# Reading mutations in a nanobody against a STAS domain protein

Target, a STAS domain-containing protein from Pseudoalteromonas: MTMPVSFQFPSELTIYEVADIHNELKQYLSSHDVVAFNLSQITEIDSAGLQLALWMLDHCVKHNKQVTDVAQSELVKTKFDMIGVCLLVLADSGGSECL

Starting nanobody (VHH): QVQLVESGGGSVQAGGSLRLSCAASGNTSSILFYGWFRQAPGKEREGVAALLTGIGSSYYADSVKGRFTVSLDNAKNTVYLQMNSLKPEDTALYYCAALEFSSFAKGKSMSDADYWGQGTQVTVSA

A model of the two together, with the target as the first chain:
Amino acid sequence: MTMPVSFQFPSELTIYEVADIHNELKQYLSSHDVVAFNLSQITEIDSAGLQLALWMLDHCVKHNKQVTDVAQSELVKTKFDMIGVCLLVLADSGGSECL
Amino acid sequence: QVQLVESGGGSVQAGGSLRLSCAASGNTSSILFYGWFRQAPGKEREGVAALLTGIGSSYYADSVKGRFTVSLDNAKNTVYLQMNSLKPEDTALYYCAALEFSSFAKGKSMSDADYWGQGTQVTVSA
């Protein structure tokens, strides 16, 4: 029985939610080596929410977490795609400007 | 410190395939994005593909979508660029790049990434 407990994101991940979610994420990440994240219910996300999501992924790499799943709504998929394209093709944009 | 070393370049006829490798060493746990860029003679360097570590999501320039695939082998710390259906306009020096989350958060893009390889030449003849 090695199924990870999945971290459930709320439907809104914006500047109004990120501080609380960040604290919940830190607690979850501190107690699990095998992790999963459910962003599939997110229907509203701003640049602060996107930066928190990227921080989470970076944290997992830095601390050798085994990420088994990152479920994403279509909105979240679209936002990540836009960041990737922005970073590749918009020469005068900085990283955070792509959020 | 991260060092990137590309390999796998060469000459191929149009329609052919090549796979480039980018071996990463050093403090690779700091890297949020890996990317491939290319520069043809007399042209500006352009982004080709990027990969978000952790989940492995990939992103492509329109000119290569459907033909190129970027991937990461975590065990080997090696980023690959599989290039299929090659065209003469794909001829270029191909570079691997890596961007740390901290640099991304401070406003850096992949075009000004923290680490760059030396490049590997790809030549596609008609």

The site is largely helical. Its hydrophobic residues, including target Leu54, Trp55, Leu57, Phe80, Leu87 and Leu88, lie alongside the acidic target Asp58 and Asp81. The nanobody meets them with its three binding loops (CDR1, CDR2 and CDR3) and framework Phe37, while CDR3 also hydrogen-bonds to the backbone of target Gly95 and Ser96.

All structures and binding changes here are computed, and none has been checked by measurement. Numbering is sequential along each chain, with no antibody scheme, and residues belong to the nanobody unless marked as the target's. Each candidate is made from and compared with the baseline, the best design so far.

## p.Gly107Glu and p.Ser111Asp

Is binding tighter or looser after p.Gly107Glu and p.Ser111Asp?

Prediction: Much looser. In baseline CDR3, Gly107 forms a backbone hydrogen bond with target Gly95, and Ser111 grazes target Leu87 and Ala91. The candidate has no reliable pose, so the effects of these added negative charges cannot be separated.

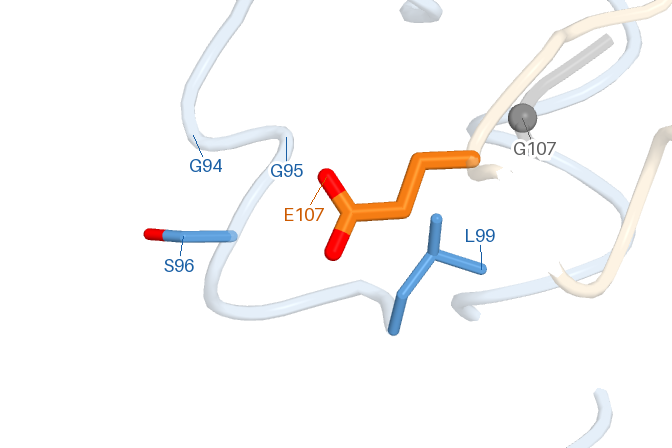
Close-up of p.Gly107Glu with target Gly94, Gly95, Ser96 and Leu99, showing the old side chain in gray, the new in orange and the target in blue. In every panel, a dashed line is a polar contact in that particular model; some don't hold up in repeat predictions, and the text doesn't count them.

## p.Ser57Arg

What is the binding consequence of p.Ser57Arg?

Prediction: Decline, and a steep one. Ser57 in CDR2 has no lasting target contact to lose, yet with the long, positive arginine no dependable pose emerges. The contacts offer no explanation.

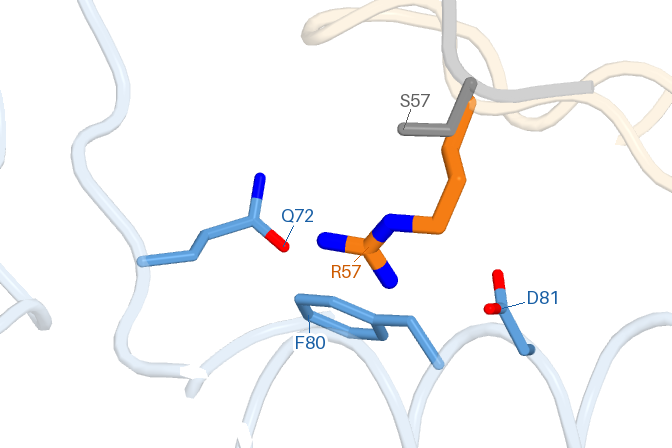
p.Ser57Arg overlaid on the baseline pose, with target Gln72, Phe80 and Asp81.

## p.Leu52Ile

Might p.Leu52Ile be expected to bind the target more poorly?

Prediction: No; it should bind better. Leu52 in CDR2 rests against target Leu54 and Leu57, whereas isoleucine only brushes target Leu57 and Phe80. In CDR1, however, Leu32 gains target Leu54 and Leu57, and Phe33 gains target Leu54, though CDR3's Phe104 loses target Ile83. Isoleucine branches closer to the backbone, which may leave CDR1 room to settle onto the hydrophobic patch. This candidate becomes the baseline.

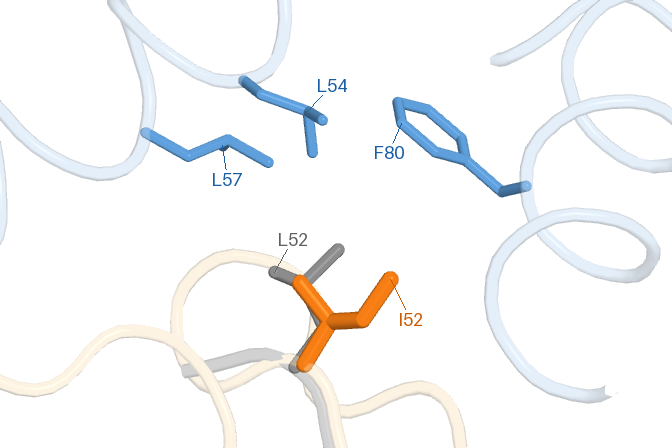
p.Leu52Ile with target Leu54, Leu57 and Phe80.

## p.Ser29Asn

What does p.Ser29Asn do to the strength of the complex?

Prediction: Weakens it greatly. Ser29 in CDR1 only skims target Val61 and Lys62. Asparagine is a little larger and still polar, but the candidate cannot be placed with confidence, which such slight contacts do not explain.

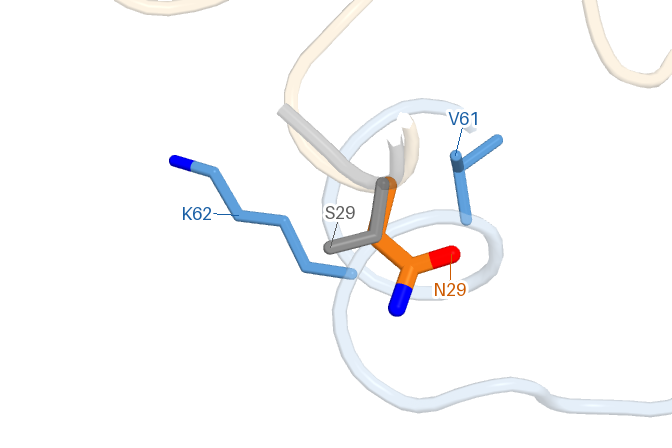
p.Ser29Asn overlaid on the baseline pose, with target Val61 and Lys62.

## p.Phe101His, p.Phe104Leu and p.Ser109Leu

Judge this triple mutation: does binding drop?

Prediction: Yes, sharply, leaving no reliable pose. In CDR3, Phe101 lies against target Leu54, Trp55 and Asp58, and Phe104 against target Leu54, Leu87, Gly95, Ser96 and Leu99. Ser109 makes only glancing contacts. Losing both phenyl rings plausibly removes important nonpolar surface, though no single mutation can be blamed.

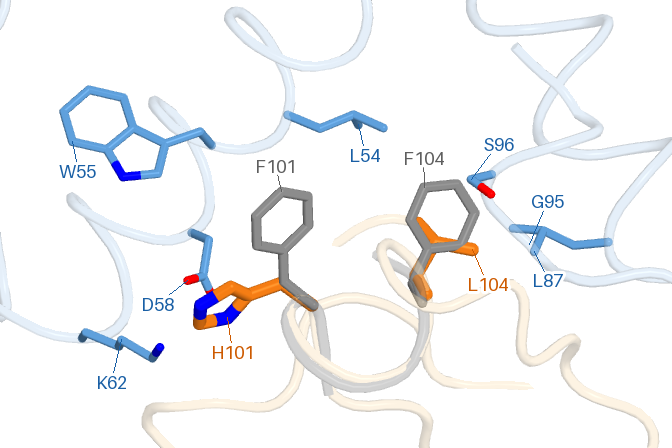
p.Phe104Leu and p.Phe101His overlaid on the baseline pose, with target Leu54, Trp55, Asp58 and Leu87.

## p.Phe101Ile, p.Phe104Glu and p.Ser111Lys

If these three mutations were made, would binding suffer?

Prediction: Yes, severely. Both rings go again, and lysine replaces a serine that sits against target Ala91. No trustworthy pose results. Glutamate seems ill suited to the target leucines around position 104, since burying a charge is costly, but its effect is not isolated.

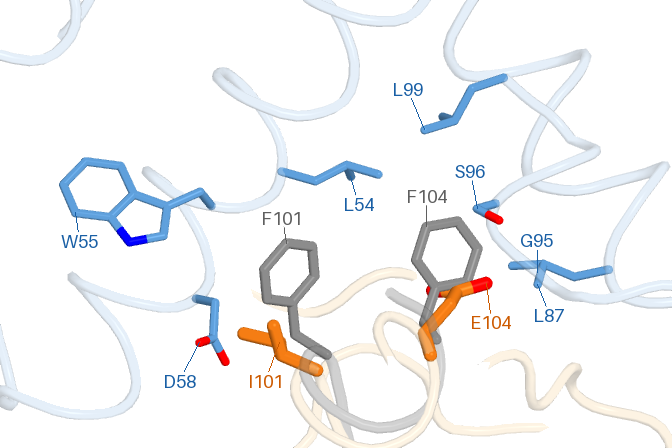
p.Phe104Glu and p.Phe101Ile overlaid on the baseline pose, with target Leu54, Trp55, Leu87 and Leu99.

## p.Ser57Arg with Ile52 in place

Is binding tighter or looser after p.Ser57Arg on this baseline?

Prediction: Far looser. Ser57 still has no stable partner on the target, and arginine again leaves the pose unresolved. Having Ile52 in the same loop does not change the outcome.

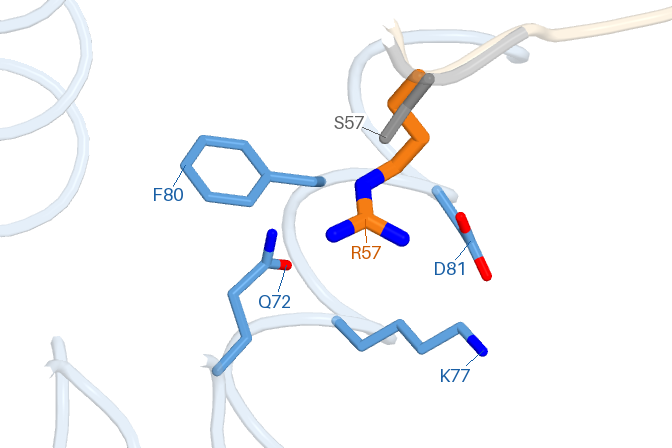
p.Ser57Arg overlaid on the baseline pose, with target Gln72, Lys77, Phe80 and Asp81.

## p.Ser29Ala and p.Gly107Arg

What follows for binding from p.Ser29Ala and p.Gly107Arg?

Prediction: Decline, a large one. Ala29 has no lasting contact, and Arg107 exchanges the backbone bond with target Gly95 for glancing contact with target Met82 and Glu97. Phe104 regains target Ile83, but Phe33 loses target Leu54. The changed partners suggest that CDR3 has shifted, perhaps to a poorer fit.

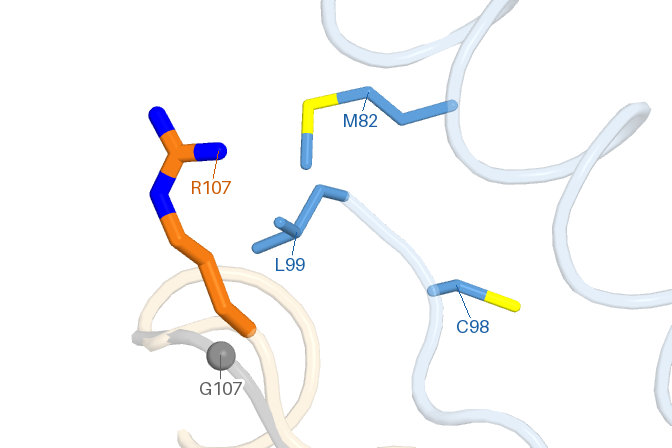
p.Gly107Arg with target Met82, Cys98 and Leu99, the baseline nanobody overlaid on the candidate's pose.

## p.Phe101Tyr and p.Phe104Leu

Might the p.Phe101Tyr and p.Phe104Leu candidate be expected to bind more poorly?

Prediction: Yes, much more poorly. Tyr101 keeps the ring's contacts and adds a hydrogen bond to the backbone of target Gln51. Leu104, however, only grazes target Leu54 and Leu87 and loses the backbone bond with target Ser96. Gly107 loses its bond too, while Phe33 and Ile55 part from target Leu54 and Phe80, respectively. Leucine may be too small to fill this space, although tyrosine could share the blame.

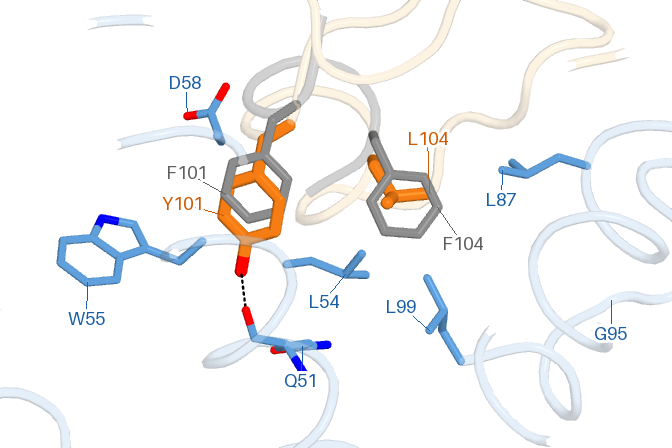
p.Phe104Leu and p.Phe101Tyr with target Gln51, Leu54, Trp55 and Leu87.

## p.Ala50Trp and p.Gly107Ser

What do p.Ala50Trp and p.Gly107Ser do to the strength of the complex?

Prediction: Weaken it greatly. Ala50 in CDR2 fits against target Leu88, where tryptophan may simply be too bulky. Serine also alters the position that bonds with target Gly95. Without a credible pose, the cause stays open.

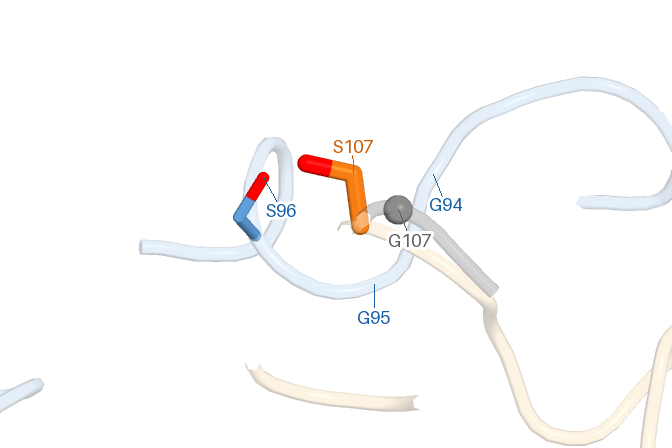
p.Gly107Ser overlaid on the baseline pose, with target Gly94, Gly95 and Ser96.

## p.Phe104Thr and p.Gly107Gln

Judge p.Phe104Thr with p.Gly107Gln: does binding drop?

Prediction: Yes, steeply, and no pose is dependable. Both original residues bond to the backbone of the target's Gly95–Ser96 stretch. Small, polar threonine probably cannot cover the leucines that Phe104 reaches, but glutamine may also contribute.

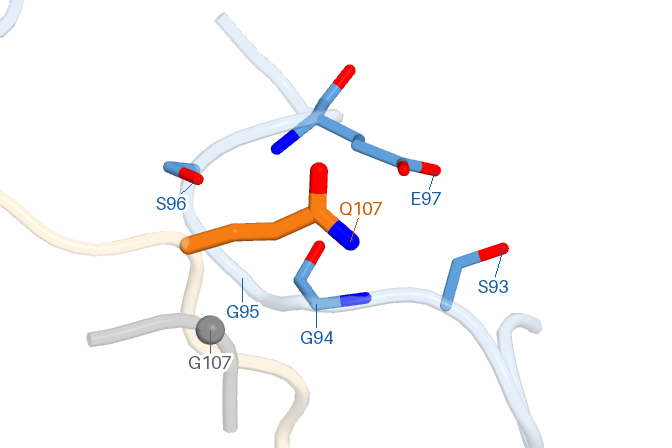
p.Gly107Gln overlaid on the baseline pose, with target Ser93 through Glu97.

## p.Tyr59Phe and p.Ser109Asp

If p.Tyr59Phe and p.Ser109Asp were made, would binding suffer?

Prediction: Yes, badly. Tyr59 in CDR2 hydrogen-bonds to the backbone of target Phe80 and lies against target Phe80, Asp81 and Gly84. Phenylalanine, lacking the hydroxyl, keeps only target Gly84. Asp109, like serine, touches the target lightly, and Phe33 loses target Leu54. The hydroxyl may hold the ring in place, though the added charge is another possible cause.

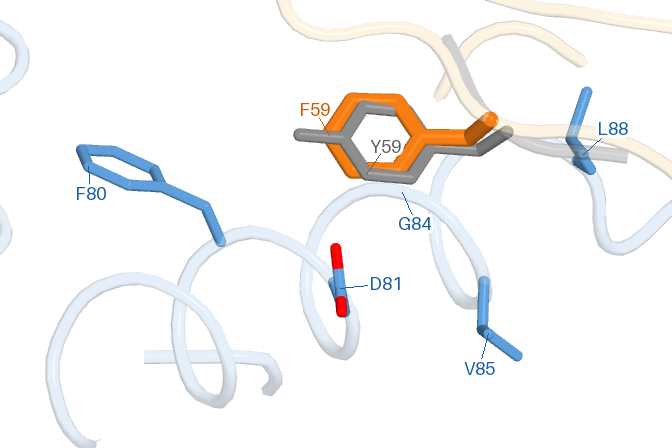
p.Tyr59Phe with target Phe80, Asp81, Gly84, Val85 and Leu88.

## p.Ser30Trp and p.Phe101Pro

Is binding tighter or looser after p.Ser30Trp and p.Phe101Pro?

Prediction: Much looser. In CDR1, Ser30 brushes target Asp58, whereas Trp30 leans on target Lys62, as Ser29 now does. Pro101 keeps target Asp58 but gives up target Leu54 and Trp55. Phe104 gains target Ile83 and Cys86, while Leu32 loses target Leu54 and Asp58 and Tyr59 stops resting on target Phe80. The gains apparently cannot repay the lost hydrophobic contact.

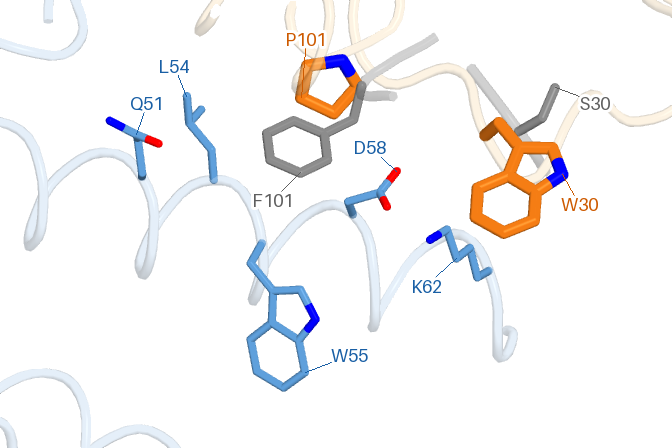
p.Phe101Pro and p.Ser30Trp with target Leu54, Trp55, Asp58 and Lys62.

## p.Ala50Asn

What is the binding consequence of p.Ala50Asn?

Prediction: Decline, a severe one, with no reliable pose. A larger, polar amide replaces the methyl group that meets target Leu88. Together with the tryptophan candidate, this suggests a tight space suited to a small nonpolar residue.

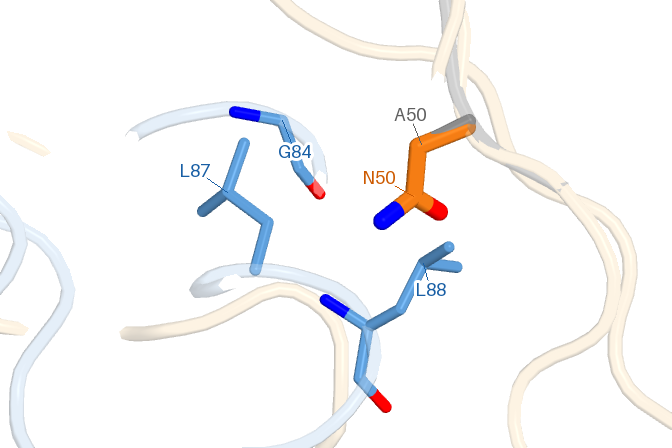
p.Ala50Asn overlaid on the baseline pose, with target Gly84, Leu87 and Leu88.

## p.Ser29Lys

Might p.Ser29Lys be expected to bind the target more poorly?

Prediction: Yes, far more poorly. Lysine loses serine's faint contact with target Val61 and Lys62, and Ile55 loses target Phe80. Repulsion from target Lys62 is conceivable, but uncharged replacements have also fared poorly on this baseline, so the cause is unclear.

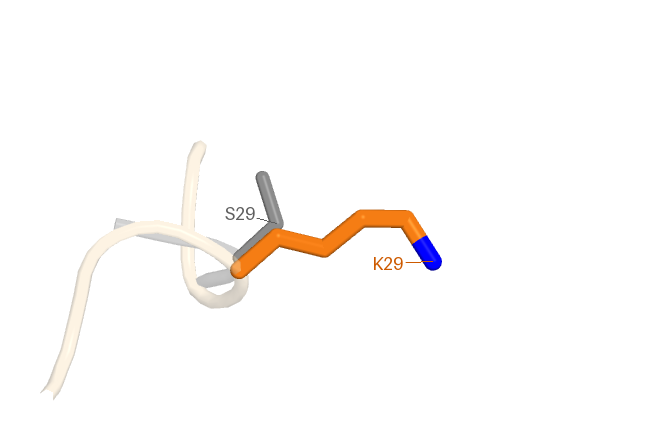
p.Ser29Lys, the baseline nanobody overlaid on the candidate's pose, with no target residue close enough to draw.

## p.Ser29Asn and p.Ala105Thr

What do p.Ser29Asn and p.Ala105Thr do to the strength of the complex?

Prediction: Strengthen it. Asn29 hydrogen-bonds to the backbone of target Lys62, which serine only skims. Thr105 in CDR3 grazes target Gln51 and Ser96, just as alanine does. Thr53 gains target Val61, and Met110 forms a backbone bond with target Leu87. Since p.Ser29Asn alone fares poorly on the same baseline, threonine makes the difference here, though its own contacts do not show how. Both mutations enter the baseline.

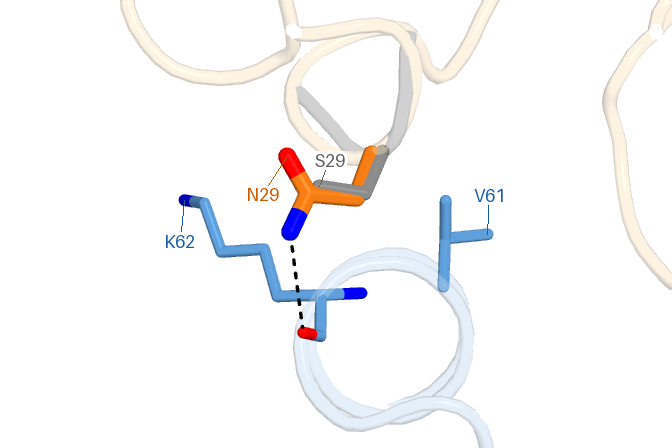
p.Ser29Asn with target Val61 and Lys62.

## p.Ser57Arg, p.Gly107Asp and p.Met110Leu

Judge this triple mutation: does binding drop?

Prediction: No, it climbs. Where serine has no partner, Arg57 forms a salt bridge with target Asp81 and lies against target Lys77, despite their like charges. Gly107 has backbone bonds with target Gly94 and Gly95; Asp107 keeps the former and bonds to target Ser96, including its backbone. Leu110 preserves methionine's contact and backbone bond with target Leu87.

Ile55 and Ser111 gain bonds through their backbones to target Gln72 and Leu87, respectively, while Ser109 loses one to target Leu90. The new polar pairings may explain the gain, but no mutation earns sole credit, and arginine's earlier results suggest that context matters. All three enter the baseline.

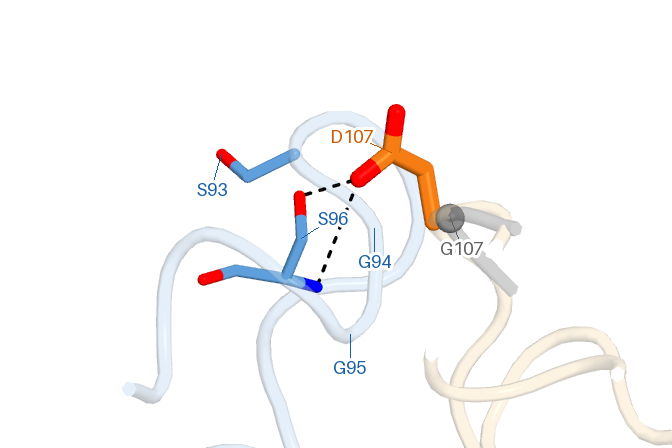
p.Gly107Asp with target Ser93, Gly94, Gly95 and Ser96.

## p.Asn29Ala

If p.Asn29Ala were made, would binding suffer?

Prediction: No, it would hold about steady. Alanine gives up the hydrogen bond to the backbone of target Lys62 and only brushes that residue and target Val61, while Ser109 regains its bond to target Leu90. Asparagine's bond thus seems dispensable here. The baseline keeps Asn29.

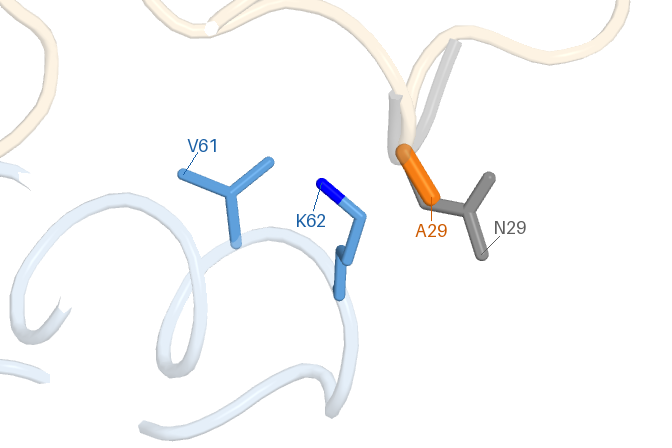
p.Asn29Ala with target Val61 and Lys62.

## p.Phe101Asn

Is binding tighter or looser after p.Phe101Asn?

Prediction: Far looser, with no trustworthy pose. A small polar amide replaces the ring that covers target Leu54, Trp55 and Asp58. As the only change, it gives the clearest sign that this position needs a broad nonpolar surface.

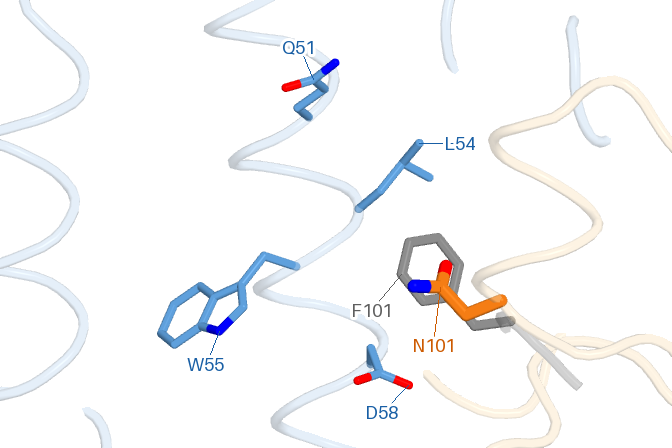
p.Phe101Asn with target Gln51, Leu54, Trp55 and Asp58.

## The resulting design

The best design carries p.Ser29Asn, p.Leu52Ile, p.Ser57Arg, p.Ala105Thr, p.Gly107Asp and p.Met110Leu. It is predicted to bind far better than the starting nanobody, and its interface is modelled with confidence.

Final sequence: QVQLVESGGGSVQAGGSLRLSCAASGNTNSILFYGWFRQAPGKEREGVAALITGIGRSYYADSVKGRFTVSLDNAKNTVYLQMNSLKPEDTALYYCAALEFSSFTKDKSLSDADYWGQGTQVTVSA

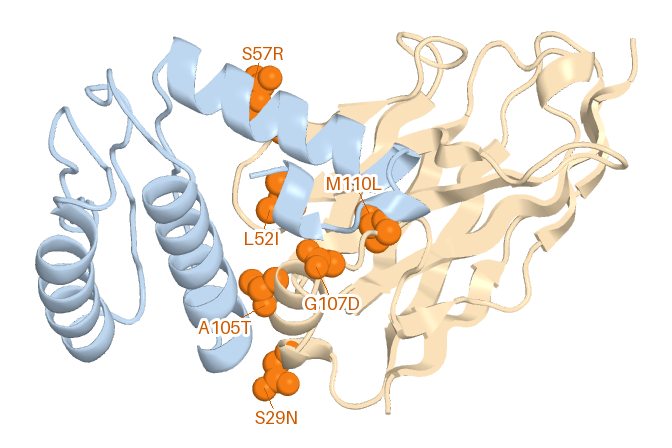
The whole final complex, with the target in pale blue, the nanobody in pale orange and side chains that differ from the start as orange spheres.

## What this target wants from a binder

The predictions favor a hydrophobic center. Phe101 covers target Leu54 and Trp55, and Phe104 spans target Leu54, Ile83, Leu87 and Leu99. Every candidate replacing either ring fares much worse, although Phe104 is never changed alone. Leu32, Phe33, Ile55 and Leu110 extend this surface, helped by isoleucine at 52. Target Leu88, met by Phe37 and Ala50, appears to suit a small nonpolar residue at 50.

Around that center, the predictions favor polar groups with partners: Arg57 by target Asp81, Asp107 by target Ser96, and CDR3 backbone bonds to target Leu87, Gly94 and Gly95. Arg57 and Asp107 are supported only together with Leu110, and Thr105 only alongside Asn29. Tyr59 is worth keeping on less direct evidence, and position 29 accepts asparagine or alanine in the final design.

The predictions disfavor small or polar replacements for the phenylalanines, bulk or polarity at 50, and lysine at 29. Candidates with glutamate, arginine, serine or glutamine at 107 also fare poorly, though always with another mutation present. Avoid assuming that a position with little target contact is free to change, since its predicted effect can reverse with the rest of the sequence.